# Fitting a helical minibinder to a Microviridae nonstructural protein

The binder covers a surface of a nonstructural protein from Microviridae sp. where a helical stretch rich in valine, alanine and leucine lies beside a strand, with glutamates adding negative charge. Everything said here about structure and binding comes from computation rather than measurement.

Target sequence: MKLTIFSIYDEKAQAFITPFALPQAGMAMRTFADCCNNPEHAFGKHPHDYTLFQIGEFDDETAAITPTKKPLGNGVEFVALELADKQEQLEMTAALDEQEEKTDDVTGTAFPANA

Starting minibinder, 93 residues: SKSKKEKKEEEEIFLRVLEIMYKFVKEKAKKLREQGISEADVINFVKKALKVIRYYLEYQLERGGFKDEDELLKILKKAVDSMIEKFLAEVSQ

Predicted starting complex, target first:
Amino acid sequence: MKLTIFSIYDEKAQAFITPFALPQAGMAMRTFADCCNNPEHAFGKHPHDYTLFQIGEFDDETAAITPTKKPLGNGVEFVALELADKQEQLEMTAALDEQEEKTDDVTGTAFPANA
Amino acid sequence: SKSKKEKKEEEEIFLRVLEIMYKFVKEKAKKLREQGISEADVINFVKKALKVIRYYLEYQLERGGFKDEDELLKILKKAVDSMIEKFLAEVSQ
């Protein structure tokens, strides 16, 4: 089986952290996003300083390592997109509340958002 | 809590940074088109980049607002450059 190897570039340290391995990039991206969106985590204090990279593959049968270097995203992207998702949820909830008001008392006003 | 003056100044910075970053992203989009990247892919990249810019500014407002416009522009330009690098890595395979 092959695992994907990741690291995070720290702009202040000007260095990559100790690498880690996971079965897929989606798992690394979710964990990194959670850290960036946690204000008590070092990444969450300064998300712009941290960039997630895919840096290789590890074969657990042969111990072979195949190097690569693919950026997966800067912390700015992950905190921005989580806020965007939250705002979209709030707009969808507001649209549903307006729909309930229209079925009780129709006013014909413009809608703020549709999802 | 913020005064009316501080709120107005933050709105001015928000709009100014958006304008500068829109121009920055449009220049990057022009370069992507020159590299032969499809119009559909360029449009999708631009939409995502502008979304990231807008919501990072909102994120900063929730965390006490803007303290240094030039540092904010540096952060956003670096983030867009990172998104371009990610995008180009995906296309080149």

The binder's helix 2 lays Val52, Tyr55, Tyr56 and Tyr59 along the target between Val76 and Gln87. Its helix 3 reaches target Glu11, His48, Pro71 and Val76. Each step mutates the best binder so far, called the parent sequence.

## Step 1

The pair p.Tyr56His/p.Ala79Asn is predicted to be very damaging. Binder Tyr56 and Ala79 meet target Val76 from different helices, and the tyrosine also covers target Val79. The variant cannot be placed reliably, perhaps because polar side chains suit these valines poorly.

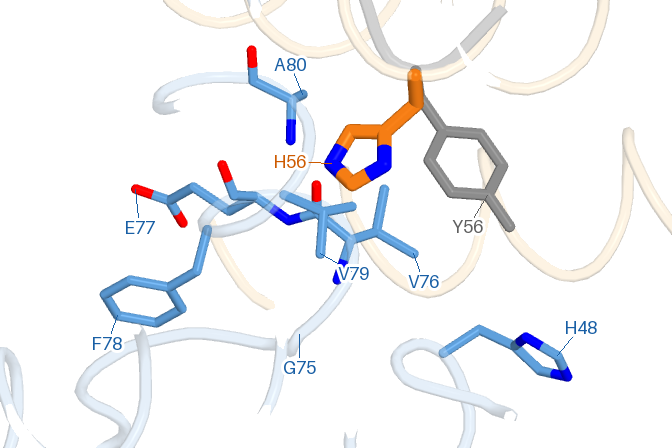
Here p.Tyr56His is overlaid on the parent's pose, with the old side chain gray, the new one orange and target residues, including Val76 and Val79, blue. The close-ups each come from a single predicted structure, whose polar contacts are dashed; the text follows the consensus of the predictions, so the two can differ.

## Step 2

With p.Lys48Phe/p.Ile75Arg, computed binding goes down sharply, and no dependable complex emerges. Phenylalanine cannot reproduce the salt bridge from binder Lys48 to target Glu77, while arginine puts charge where binder Ile75 rests against target His48. Either could be responsible.

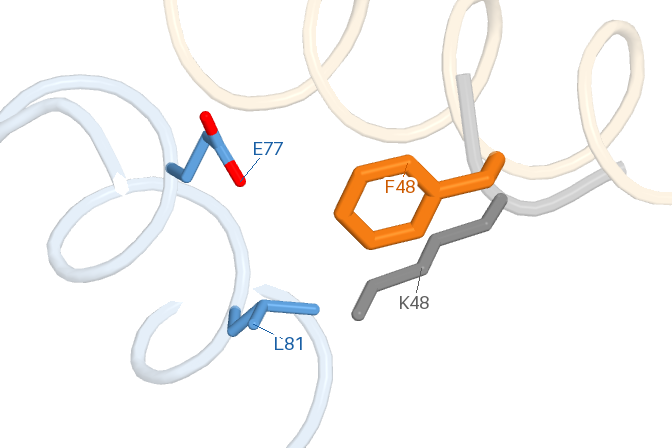
The p.Lys48Phe site with target Glu77 and Leu81.

## Step 3

The calculation strongly disfavors p.Val52Arg/p.Glu58Ile. Binder Val52 nestles among target Glu77, Ala80 and Leu81, whereas binder Glu58 only grazes target Leu83. A long arginine may not fit the valine's space, though the variant's placement is too uncertain to tell.

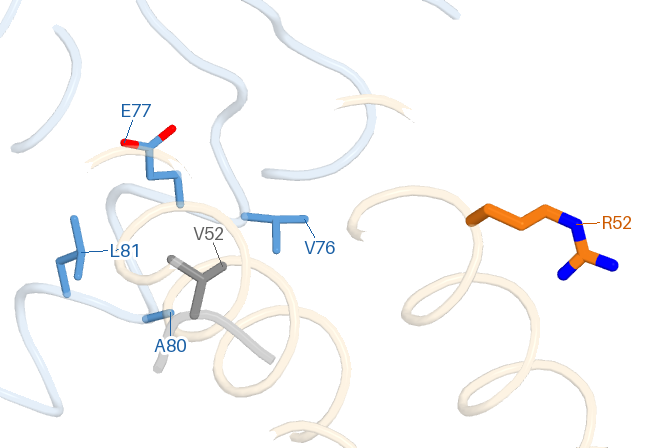
An overlay of p.Val52Arg on the parent's pose, near target Glu77, Ala80 and Leu81.

## Step 4

Introducing p.Tyr59Ile/p.Glu85Asp sends computed binding far down. In the parent sequence, Tyr59 meets target Val79 and Glu85 lies against target Pro71. Both replacements are shorter and may fall short of those partners, but there is no trustworthy model to check.

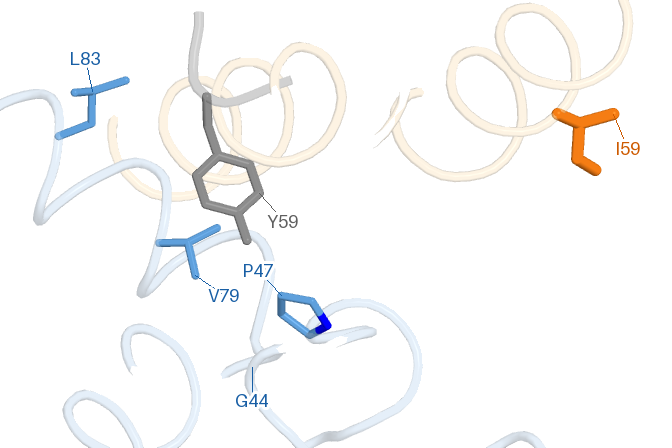
The parent's pose with p.Tyr59Ile superimposed, beside target Pro47 and Val79.

## Step 5

The mutations p.Tyr55Phe/p.Glu62Val are heavily disfavored by the calculation, which leaves the docking unresolved. Binder Tyr55 spans target Ala80, Leu83, Ala84 and Gln87, and binder Glu62 shares that leucine. The lost hydroxyl may matter, as may valine's short reach and weaker tendency to form helices.

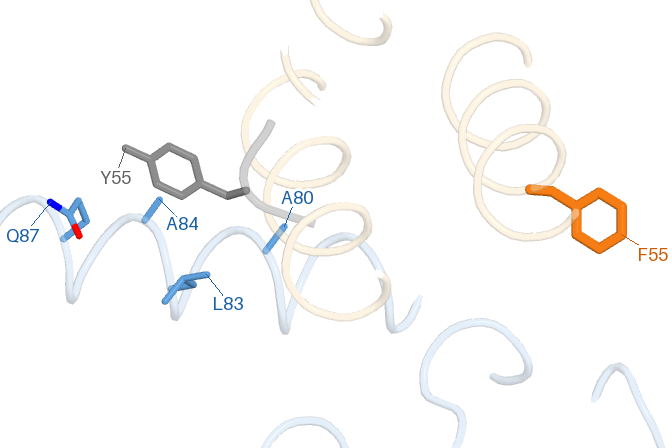
Target Ala80, Leu83, Ala84 and Gln87 around p.Tyr55Phe, overlaid on the parent's pose.

## Step 6

Combining p.Tyr56His/p.Met83His is predicted to be severely damaging. Histidine again replaces the ring covering target Val76 and Val79, while binder Met83 only brushes target Glu77. No reliable arrangement results. The echo of step 1 casts suspicion on binder His56 without isolating it.

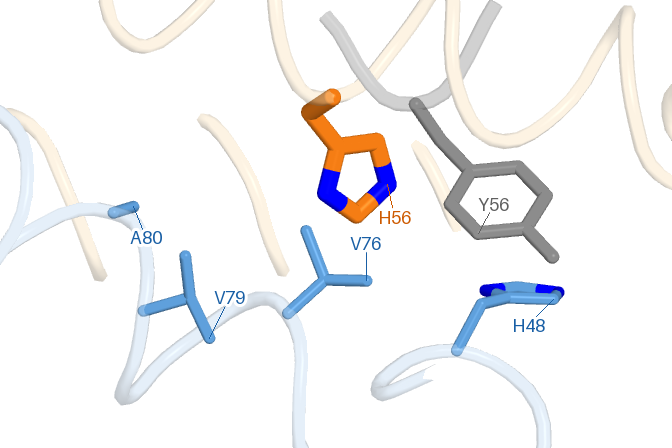
A view of p.Tyr56His with target His48, Val76 and Val79.

## Step 7

Computed binding drops steeply for p.Val52Asp/p.Ala79Val, and the binder's position becomes uncertain. Aspartate would bring negative charge beside target Glu77, inviting repulsion. Valine could crowd the spot where binder Ala79 meets target Val76.

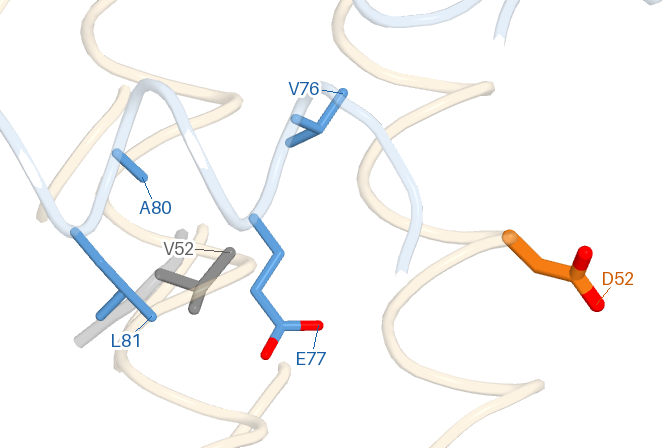
The mutation p.Val52Asp laid onto the parent's pose, with target Val76, Glu77 and Leu81.

## Step 8

For p.Tyr55Val/p.Arg63Tyr, the predicted damage is large. Valine offers far less surface than binder Tyr55, and removing binder Arg63 probably sacrifices its hydrogen bond to the backbone of target Gly44. The new contacts cannot be assigned with confidence.

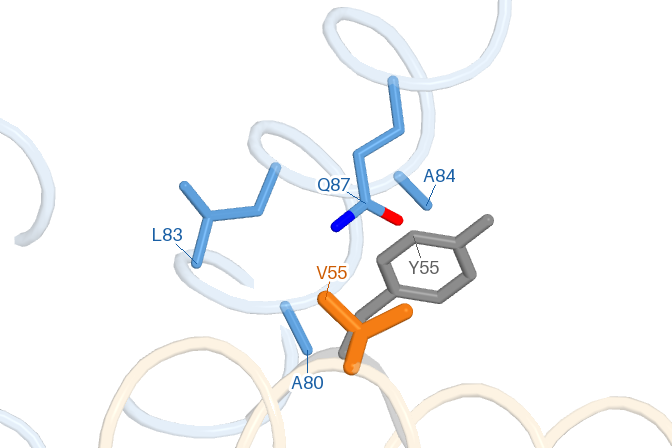
The p.Tyr55Val site facing target Ala80, Leu83, Ala84 and Gln87.

## Step 9

The calculation weighs heavily against p.Lys51Asn/p.Glu85Asp. Binder Lys51 lies along target Leu81 and pairs with target Glu88, but asparagine makes no lasting contact. Binder Asp85 scarcely reaches target Pro71.

Although binder Tyr59 gains target Pro47, binder Lys48, Val52 and Glu62 lose their respective links to target Glu77, Leu81 and Leu83. Shortening these side chains seems to loosen the wider interface.

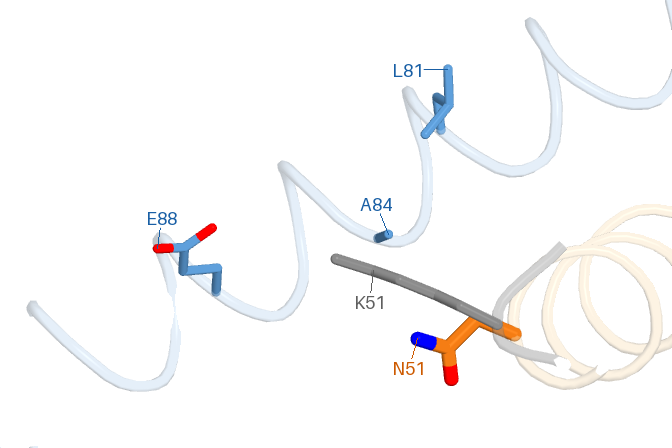
Target Leu81, Ala84 and Glu88 beside p.Lys51Asn.

## Step 10

After p.Tyr55Met/p.Glu58Tyr, computed binding is much lower. Methionine keeps the partners of binder Tyr55, and the new Tyr58 merely skims target Gln87. However, binder Lys51, Tyr56 and Glu62 lose contact with target Leu81, Val79 and Leu83, respectively. Preserving one residue's contacts does not guarantee those of its neighbors.

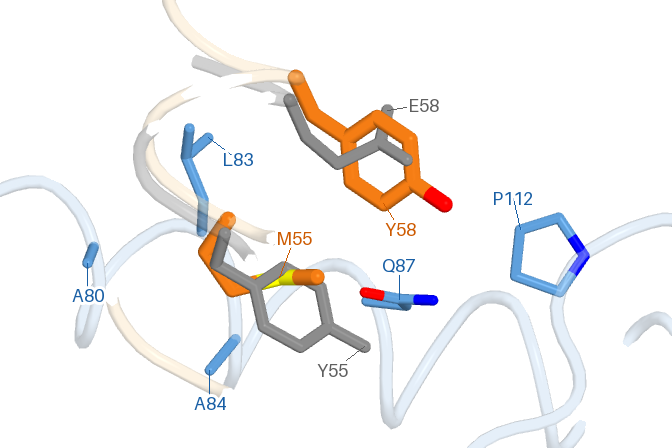
Both mutations of p.Tyr55Met/p.Glu58Tyr, with target Leu83, Ala84 and Gln87.

## Step 11

The pair p.Val52Ile/p.Ala79Arg is strongly disfavored by the calculation, with no credible docking. Isoleucine adds just one carbon beside target Ala80 and Leu81, whereas arginine adds bulk and charge against target Val76. Chemistry makes arginine the likelier cause.

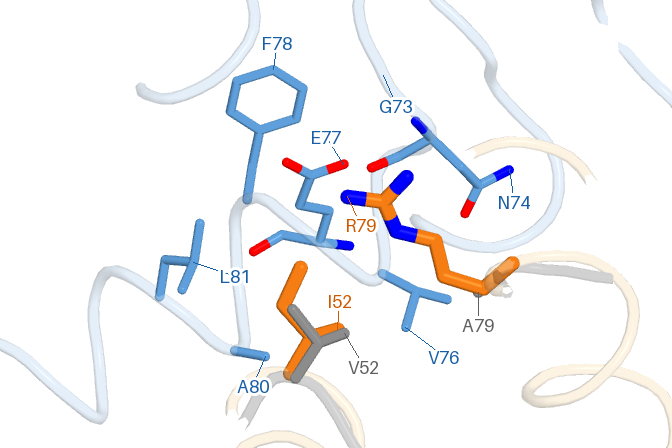
An overlay of p.Val52Ile/p.Ala79Arg on the parent's pose, with target Val76, Glu77 and Leu81.

## Step 12

Making p.Glu58Lys/p.Glu62Ile is predicted to be highly damaging. Both binder glutamates lie near target Leu83, with Glu62 making the firmer contact. Branched isoleucine may fit worse, or the shift in charge may matter, but the model is too unsettled to decide.

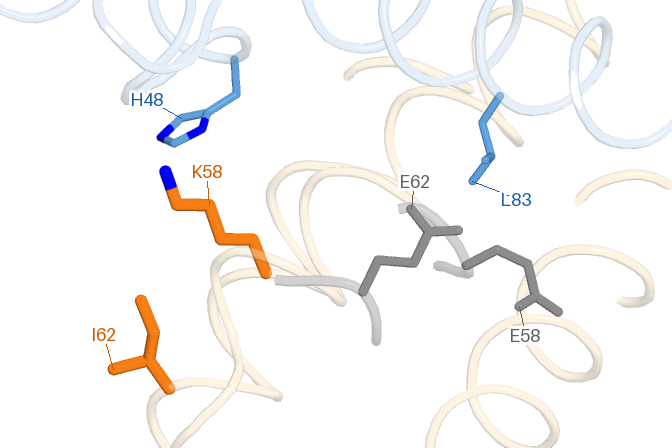
Target His48 and Leu83 with p.Glu58Lys/p.Glu62Ile, superimposed on the parent's pose.

## Step 13

Computed binding falls a long way with p.Tyr56Arg/p.Ala79Leu. Both positions face target Val76, and the variant finds no well-defined seat. Arginine plausibly covers this nonpolar spot poorly, and leucine may be too large. The starting design is still the parent sequence.

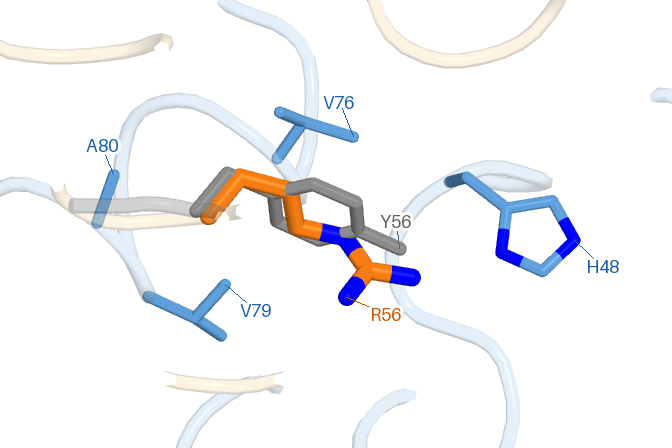
The parent's pose overlaid with p.Tyr56Arg, near target Val76 and Val79.

## Step 14

The pair p.Glu58Lys/p.Ala89Trp is predicted to be advantageous, and both mutations enter the parent sequence. Binder Ala89, on helix 3, has no stable partner, but tryptophan reaches target Lys70 and Pro71. Its broad ring suits the hydrocarbon portions of lysine and proline.

Binder Lys58 only brushes target Leu83 and Gln87, so tryptophan probably contributes more, although it is not tested alone. The acceptance of lysine here also points toward binder Ile62 as the trouble in step 12.

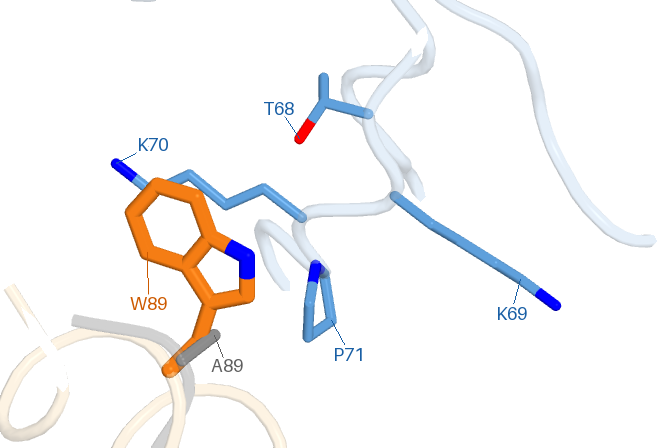
The p.Ala89Trp site with target Lys69, Lys70 and Pro71.

## Step 15

With p.Tyr56Gln/p.Glu62Leu, computed binding goes far below that of the new parent sequence. Flexible, polar glutamine presumably cannot replace an aromatic ring over target Val76 and Val79. Whether leucine keeps the contact with target Leu83 is unclear, since the complex is poorly defined.

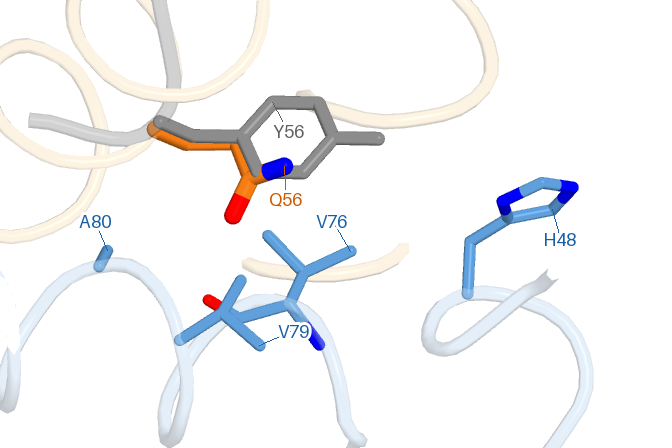
Target Val76 and Val79 beside p.Tyr56Gln, laid onto the parent's pose.

## Step 16

The calculation strongly disfavors p.Glu62Leu/p.Ala79Lys and gives no dependable placement. Lysine would press a long, charged side chain toward target Val76. Leucine looks compatible with target Leu83, yet every nonpolar replacement of binder Glu62 has accompanied a large predicted loss.

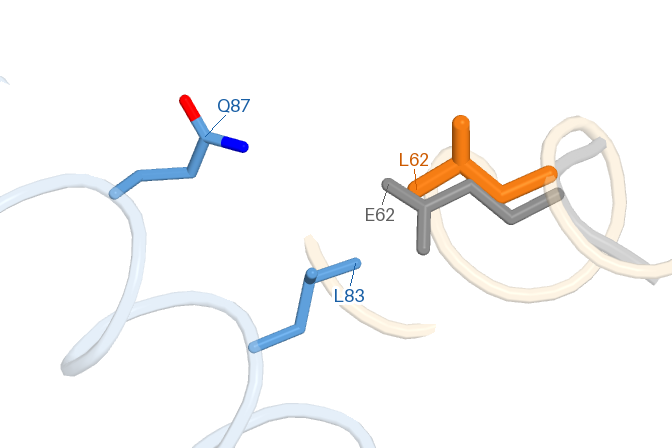
An overlay of p.Glu62Leu on the parent's pose, with target Leu83 and Gln87.

## Step 17

With p.Lys48Tyr/p.Ser82His, computed binding goes up, and both mutations are kept. Binder Tyr48 trades the salt bridge to target Glu77 for a hydrogen bond and leans against target Leu81. Its hydroxyl offers something the phenylalanine of step 2 lacks, though the accompanying mutations differ.

Where binder Ser82 only grazes target Thr51, Gly73 and Asn74, histidine rests against that asparagine and hydrogen-bonds to target Glu11. Binder Met83 also settles against target Glu77. These gains apparently outweigh the packing lost between binder Val52 and target Leu81, and between binder Lys78 and target Glu11.

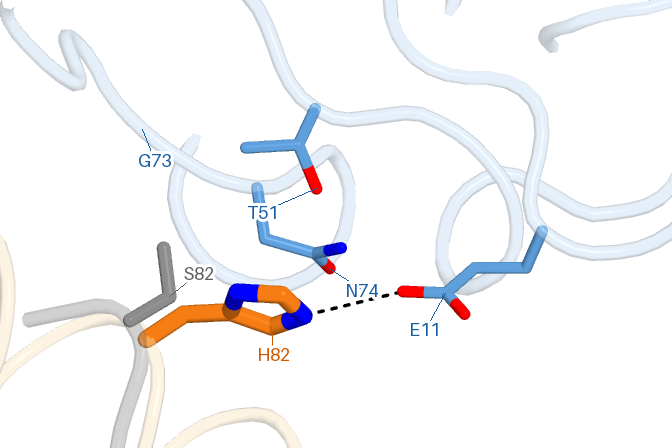
The p.Ser82His site with target Glu11, Thr51, Gly73 and Asn74.

## What the target asks of a binder

The best design carries p.Lys48Tyr/p.Glu58Lys/p.Ser82His/p.Ala89Trp. The calculation favors it over the start by a wide margin and models its interface confidently.

Final sequence: SKSKKEKKEEEEIFLRVLEIMYKFVKEKAKKLREQGISEADVINFVKYALKVIRYYLKYQLERGGFKDEDELLKILKKAVDHMIEKFLWEVSQ

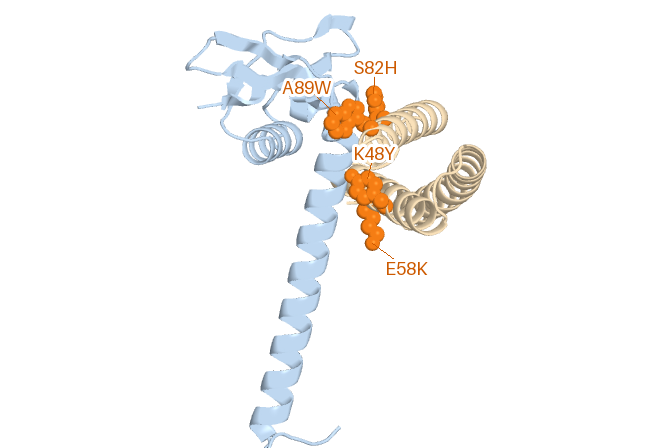
The final complex, with the target pale blue, the binder pale orange and side chains that differ from the start as orange spheres.

On the binder's helix 2, the predictions favor compact Val52 and aromatic Tyr55, Tyr56 and Tyr59 over the target's nonpolar helical face, with Glu62 against target Leu83. On helix 3, they favor nonpolar Ile75 at target His48, small Ala79 at target Val76 and the reach of Glu85 to target Pro71. Binder Lys78 and Lys86 supply salt bridges to target Glu11 and Glu77.

Around this core, predicted gains accompany rings that both pack and hydrogen-bond: binder Tyr48, His82 and Trp89, the last bonding to the backbone of target Lys69 in the final model.

The predictions argue against enlarging binder position 79, placing charge at 52, replacing the central tyrosines, making 62 nonpolar or shortening 85. Because every mutation comes paired with another, these preferences for individual positions remain inferences.